Fitting a nanobody to a DinB-like protein

An arginine stands between a proline and a phenylalanine on a loop of our target, a DinB-like domain-containing protein from Bacillales. That loop and a nearby helix make up much of the site. Every structure and binding outcome here is a computational prediction, and none has been measured.

Target sequence: MKLVAFFPYRNDVRKILIPYLNQLTEEQWYATHPAHPNSIAWIVEHIARSEDEWINVISFKGTCQLSKTMDHPQQILQAYIDIRNQTDLKLNSMIYDEYAPAIQLPRFSDGWEPPSAPTLRWIFHHVFDHESYHVGQIGVIARLNGFPGPLF

Starting nanobody: QVQLQESGGGLVQAGDSLRLSCAASGRTSSINAMGWFRQAPGKEREFVAASGRKTFYADSVKGRFTISRNNAKNTVYLQMNSLKPEDTAVYYCVAQARGSLSLVDVEELYDYWGQGTQVTVSS

Modelled complex:
Amino acid sequence: MKLVAFFPYRNDVRKILIPYLNQLTEEQWYATHPAHPNSIAWIVEHIARSEDEWINVISFKGTCQLSKTMDHPQQILQAYIDIRNQTDLKLNSMIYDEYAPAIQLPRFSDGWEPPSAPTLRWIFHHVFDHESYHVGQIGVIARLNGFPGPLF
Amino acid sequence: QVQLQESGGGLVQAGDSLRLSCAASGRTSSINAMGWFRQAPGKEREFVAASGRKTFYADSVKGRFTISRNNAKNTVYLQMNSLKPEDTAVYYCVAQARGSLSLVDVEELYDYWGQGTQVTVSS
């Protein structure tokens, strides 16, 4: 069984999010609120960089694929799209191994540890869950700043 | 754009103490974590210590080295006690930008590196 078979709906969230982000003004991309100080721009970049790091650095022991700097919303959105295209290529090339060992994780600065054994399947699951979690925050930031969030 | 400046390296005897300092300047509001890597002659660079929300140490230095941070001055310190000849290395100050996973012991994820300071421990 290919590993991709466990994640057939992984792209559904971004099918909604990408058109929504394309309609935002630059002001909306960078809006902040005291109750949630991170902007939509920060969150979308964080989703993309977290995916890059989990997959390319932690899991495959390689290097980051995304540029170190992103100065404009269109660059951030493109990075979000590009890293998933790369993730999909890796995911489609892999066979599921039920007996695969947990991947040795680096140390997180806040002391975070995974709630389950960090197998490759778990890491992909976590990447997609982490995306959805932050997309929910985008909806909150939008409403706090007086404009509509994405419709799911 | 962050610049890191190390100081405090030198030549000491086994058993001595030494304190390294690293001051960050420039766009320091983008810094998530600061820390130290080292490279002994002929060896790969290795993680030493990091200060983010918590502090972390390589097993080889735990109990002997202490990392501390002055956020107001954007400065990180490495107090090195009970130094051994195997601690001889170039010590690099490192800083990690916001927007990443904040992984403290993966050198690839540090955006900013100092030029390094030599620490030599003679027996």

Numbering is sequential along each chain, with no antibody scheme. The nanobody's CDR3 runs along target loop P106 to D110 and over helix residues S50 to I58, while CDR2 also meets the loop. Each variant is built on and compared with the current lead, the best design so far.

1. F56L+S102D is predicted to improve binding and becomes the current lead. In CDR2, F56 lay against target F108, S109 and G111, whereas the smaller leucine rests on target R107. In CDR3, D102 keeps the serine's backbone pairing with target S109. Nanobody D111 gains a hydrogen bond to target K68, while Y57 and V104 lose theirs to target R107. With contacts both gained and lost, neither mutation can claim the credit.

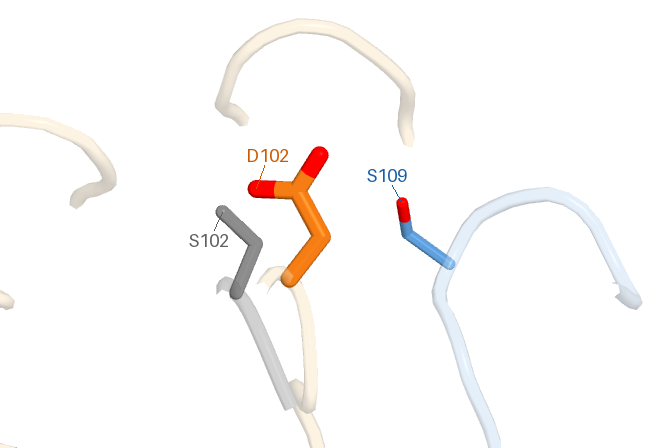
S102D beside target S109, with the old side chain gray, the new one orange and target residues blue. Each close-up shows one of several predicted models, with close polar atoms joined by dashes; the text goes by what most predictions agree on, which may be fewer bonds.

2. With G99Q, predicted affinity is far lower. This CDR3 glycine hydrogen-bonds through its backbone to target H46, and the glutamine variant yields no reliable model of the complex. Glycine takes little room and allows unusual backbone angles, either of which might matter here.

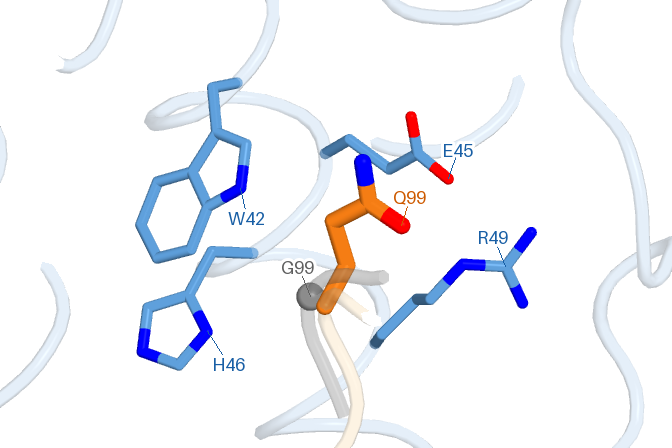
G99Q with target W42, E45, H46 and R49.

3. D105E is predicted to improve binding greatly and joins the current lead. Both acids lie against target R107 and form a salt bridge with it, though the glutamate lacks the aspartate's hydrogen bond to its backbone in this model. The contacts alone don't explain the gain. The extra methylene may let the charges meet more comfortably.

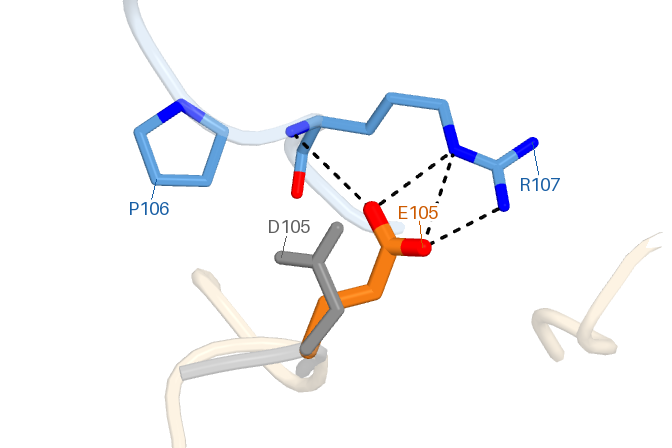
D105E next to target P106 and R107.

4. Predicted affinity is much lower for A97I+E108Y. Both sit in CDR3, where isoleucine presses on target R49 and K68, which alanine only grazed. Tyrosine keeps the glutamate's contact with target V57 and T63 and adds G62, but gives up the hydrogen bond to the backbone of target C64. That lost bond, or a greasy side chain against positive charges, could be responsible.

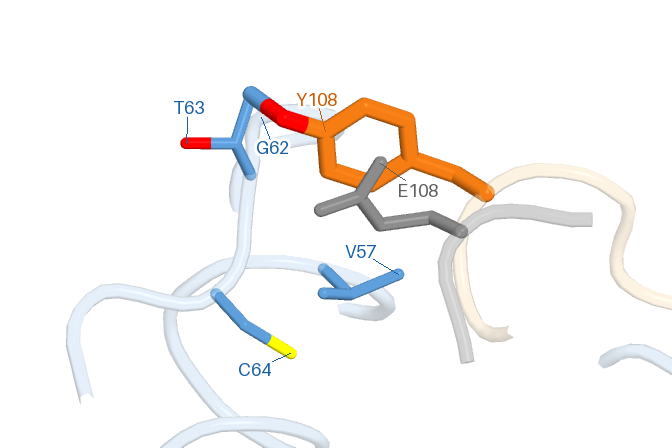
E108Y among target V57, G62, T63 and C64.

5. S100G+L103V gives higher predicted affinity, and both CDR3 mutations are carried forward. Glycine drops the serine's hydrogen bond to target E53, and valine stays on target P106 and F108 without reaching I58. Meanwhile, nanobody L101 gains contact with target F108, and D102 bonds to the backbone of target D110. Trimming the pair may let their neighbors settle closer.

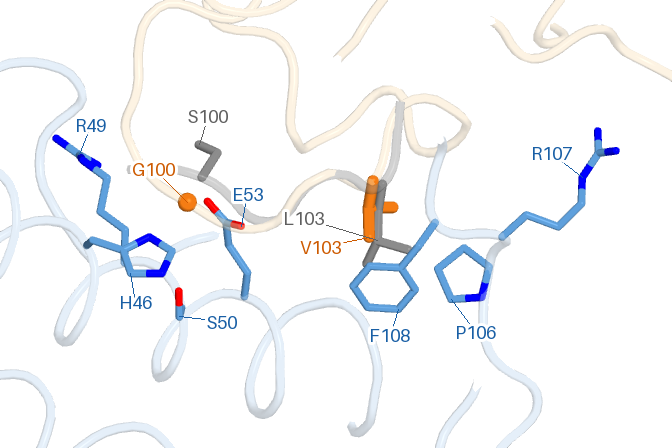
L103V and S100G with target H46, R49, S50, E53 and P106 to F108.

6. R53K+R98Y is predicted to impair binding. In CDR2, lysine preserves the arginine's salt bridge to target D110. In CDR3, R98 lay against target R49 despite their like charges, and tyrosine instead touches and hydrogen-bonds to target W42. That looks like a good trade, but nanobody E108 loses its bond to target C64.

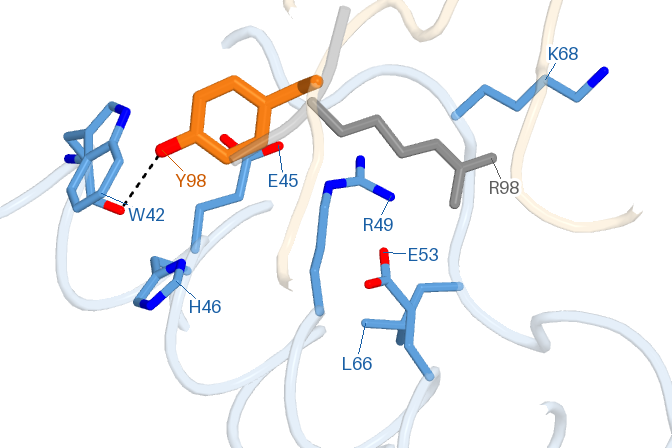
R98Y with target W42, E45, H46, R49 and K68.

7. For R98Y+E108G, predicted affinity is far lower. The tyrosine now spreads over target W42, E45, H46 and R49, while glycine forfeits the glutamate's grip on target T63 and C64 and scarcely reaches V57. Nanobody G100 gains hydrogen bonds to the helix, but R53 and K54 lose theirs to target S109, as does G99 to target H46. The steeper fall than in variant 6 suggests that E108 matters.

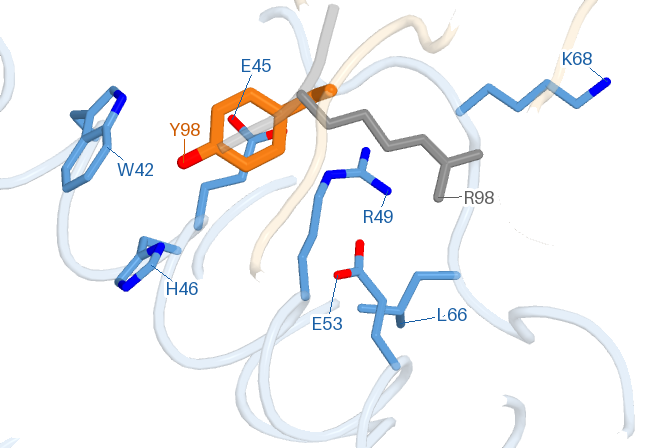
R98Y near target W42, E45, H46, R49 and E53.

8. R53K alone leaves predicted affinity about the same, so the current lead stays. The arginine had a backbone hydrogen bond to target S109 and a salt bridge to D110, and here lysine hardly meets either. Those contacts seem dispensable, which points to R98Y as the likely problem in variant 6.

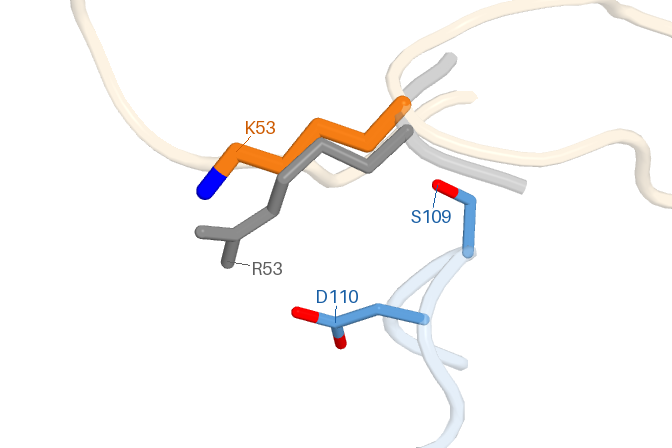
R53K beside target S109 and D110.

9. R98Y+G99Q is predicted to impair binding. Tyrosine leaves target R49 for W42, and glutamine leans on target W42 and H46 without the glycine's backbone hydrogen bond. Nanobody E108 again loses its bond to target C64. The decline is milder than for G99Q alone, so the effects apparently do not simply add.

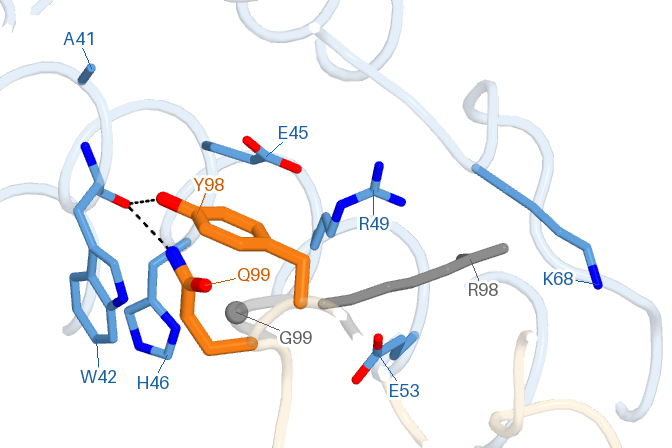
G99Q and R98Y with target W42, E45, H46 and R49.

10. Y57N+L101D has lower predicted affinity. In CDR2, asparagine loses the tyrosine's backbone hydrogen bond to target R107. In CDR3, L101 nestled among target S50, E53, W54 and F108. Aspartate hydrogen-bonds to S50 and W54, but sheds most of that packing and brings a negative charge near target E53, plausibly a poor exchange in a partly aromatic pocket.

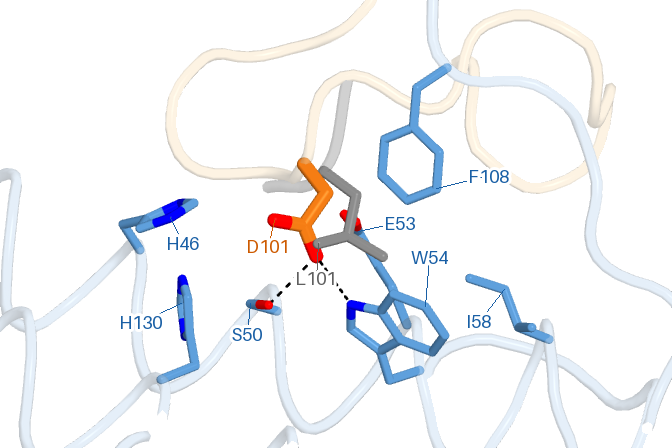
L101D among target S50, E53, W54 and F108.

11. Binding is predicted to be greatly impaired by D102L+V103G. Leucine keeps the backbone pairing with target S109 but cannot make the aspartate's side-chain hydrogen bonds to S109 and D110. Glycine also pairs with S109, yet abandons the valine's packing on target P106 and F108. Nanobody R53 and K54 lose their bonds to target S109 too. Either the polar or the hydrophobic loss could account for the result.

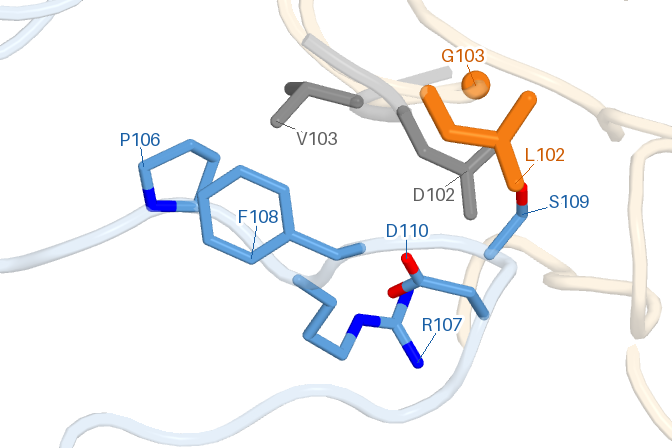
D102L and V103G along target P106 to D110.

12. G99K+E105P is predicted to impair binding severely. In the current lead, G99 bonds to target H46, while E105 forms a salt bridge with target R107 and once more bonds to its backbone. The variant has no dependable modelled pose. Lysine adds bulk where there was none, and proline removes the charge and stiffens the loop, so both are suspects.

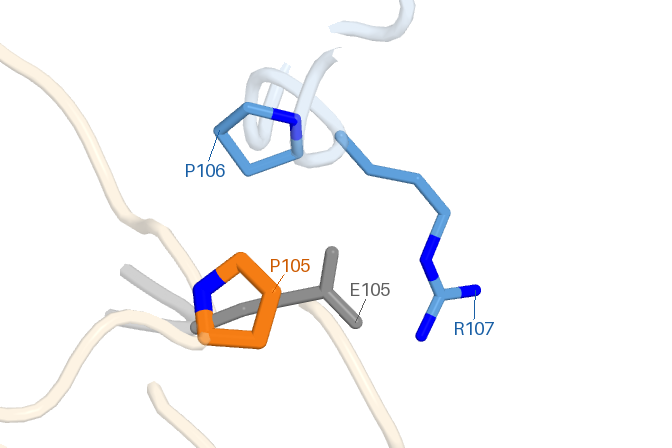
E105P near target P106 and R107, with the variant laid onto the earlier design's pose.

13. Predicted affinity is essentially unchanged with K54E+T55L, and the pair is not kept. Like the lysine, glutamate hydrogen-bonds through its backbone to target S109 and rests on D110. Position 55 only brushes target S109 with either side chain. Tolerance of a charge reversal suggests that this stretch of CDR2 depends little on its side chains.

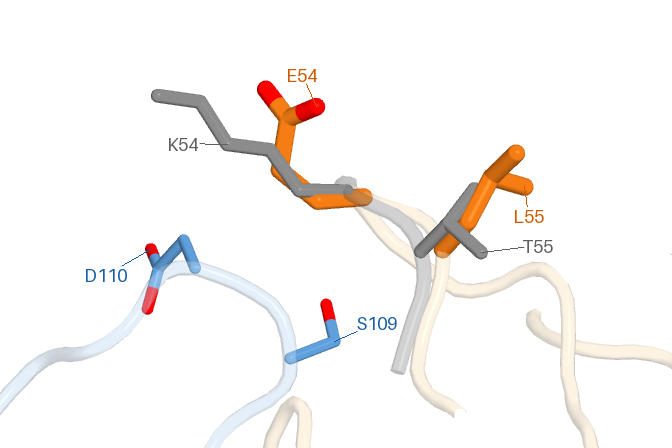
K54E and T55L beside target S109 and D110.

14. Y57N+R98S makes little difference to predicted affinity, and the current lead stands. This time asparagine keeps the backbone bond to target R107. Serine trades the arginine's contact with target R49 for a hydrogen bond to W42, while nanobody L101 and D102 lose some contact with the target loop. Position 98 evidently need not be arginine, and L101D becomes the likelier cause in variant 10.

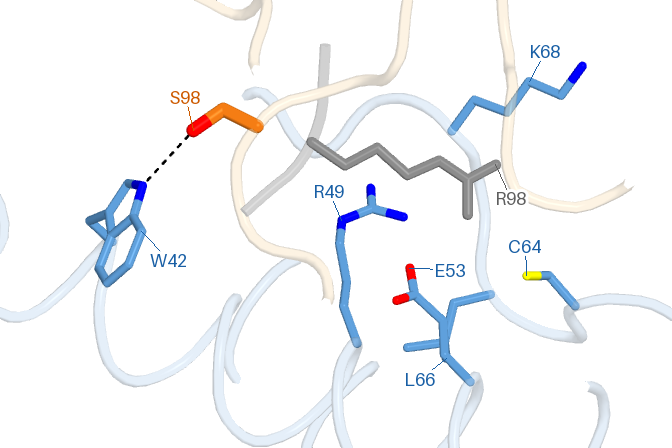
R98S with target W42, R49, E53 and K68.

15. With L56R+G99Y, predicted affinity is lower. Arginine touches target S109 in place of R107, where the leucine rested. Tyrosine retains the glycine's backbone bond to target H46 and adds packing on W42 and E45. Nanobody R98 gains a salt bridge to target E53, but R53 and K54 lose their hydrogen bonds to the target loop. Keeping the H46 bond is apparently not enough, though either mutation could be responsible.

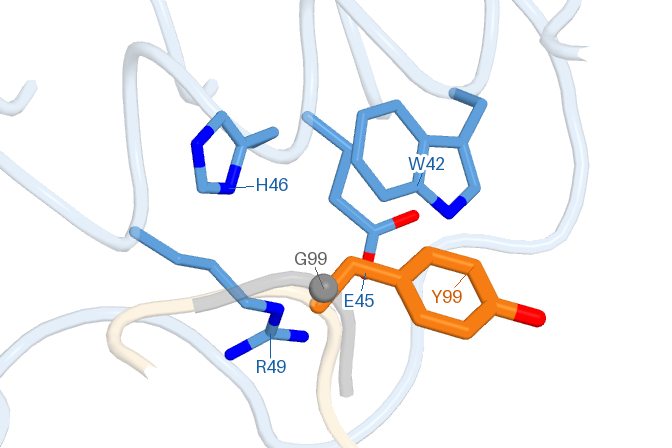
G99Y with target W42, E45, H46 and R49.

16. D102V+E105W is predicted to impair binding sharply. The aspartate hydrogen-bonded to target S109 and D110, and the glutamate paired with target R107. With both replaced by hydrophobic residues, no credible complex emerges. This edge of the loop probably needs polar partners, although the separate effects are unknown.

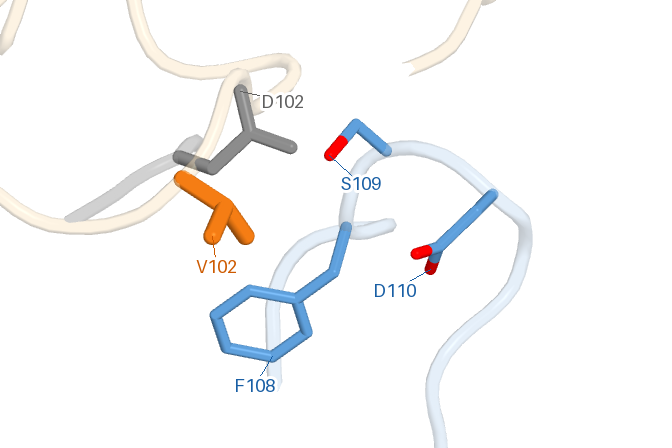
D102V near target F108, S109 and D110.

The best design overall is variant 5, which carries F56L+S100G+S102D+L103V+D105E. Its interface is modelled with confidence, and its predicted affinity is far higher than that of the starting nanobody.

Final nanobody: QVQLQESGGGLVQAGDSLRLSCAASGRTSSINAMGWFRQAPGKEREFVAASGRKTLYADSVKGRFTISRNNAKNTVYLQMNSLKPEDTAVYYCVAQARGGLDVVEVEELYDYWGQGTQVTVSS

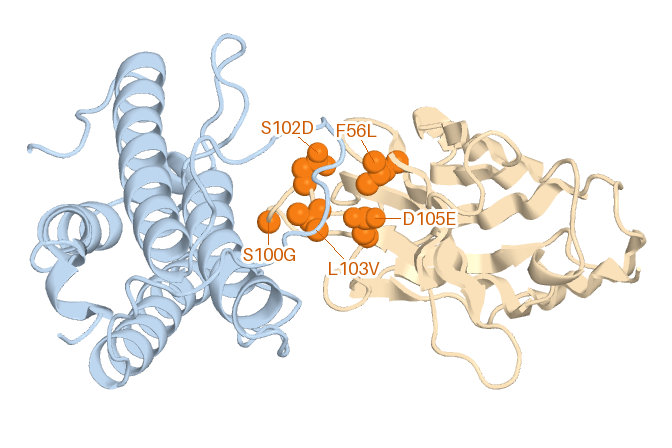
The final complex, target pale blue and nanobody pale orange, with side chains that differ from the start as orange spheres.

The predictions favor a binder whose CDR3 follows target loop P106 to D110 while covering the neighboring helix. The clearest preference is glutamate at nanobody position 105, facing target R107, the only gain traced to a single mutation. Evidence from paired mutations favors a small polar residue such as aspartate at 102 for target S109 and D110, and hydrophobic side chains on either side: leucine at 101 for target W54 and F108, and valine at 103 for target P106 and F108. Glutamate at 108 appears to suit target T63 and the backbone of C64.

Small residues are favored near the helix, with glycine at nanobody position 99 and, less certainly, at 100. Positions 53 to 55 and 57 in CDR2 look more forgiving. The predictions argue against bulk at 99, tyrosine at 98, negative charge at 101, and stripping the polar groups from 102 or the acids from 105 and 108.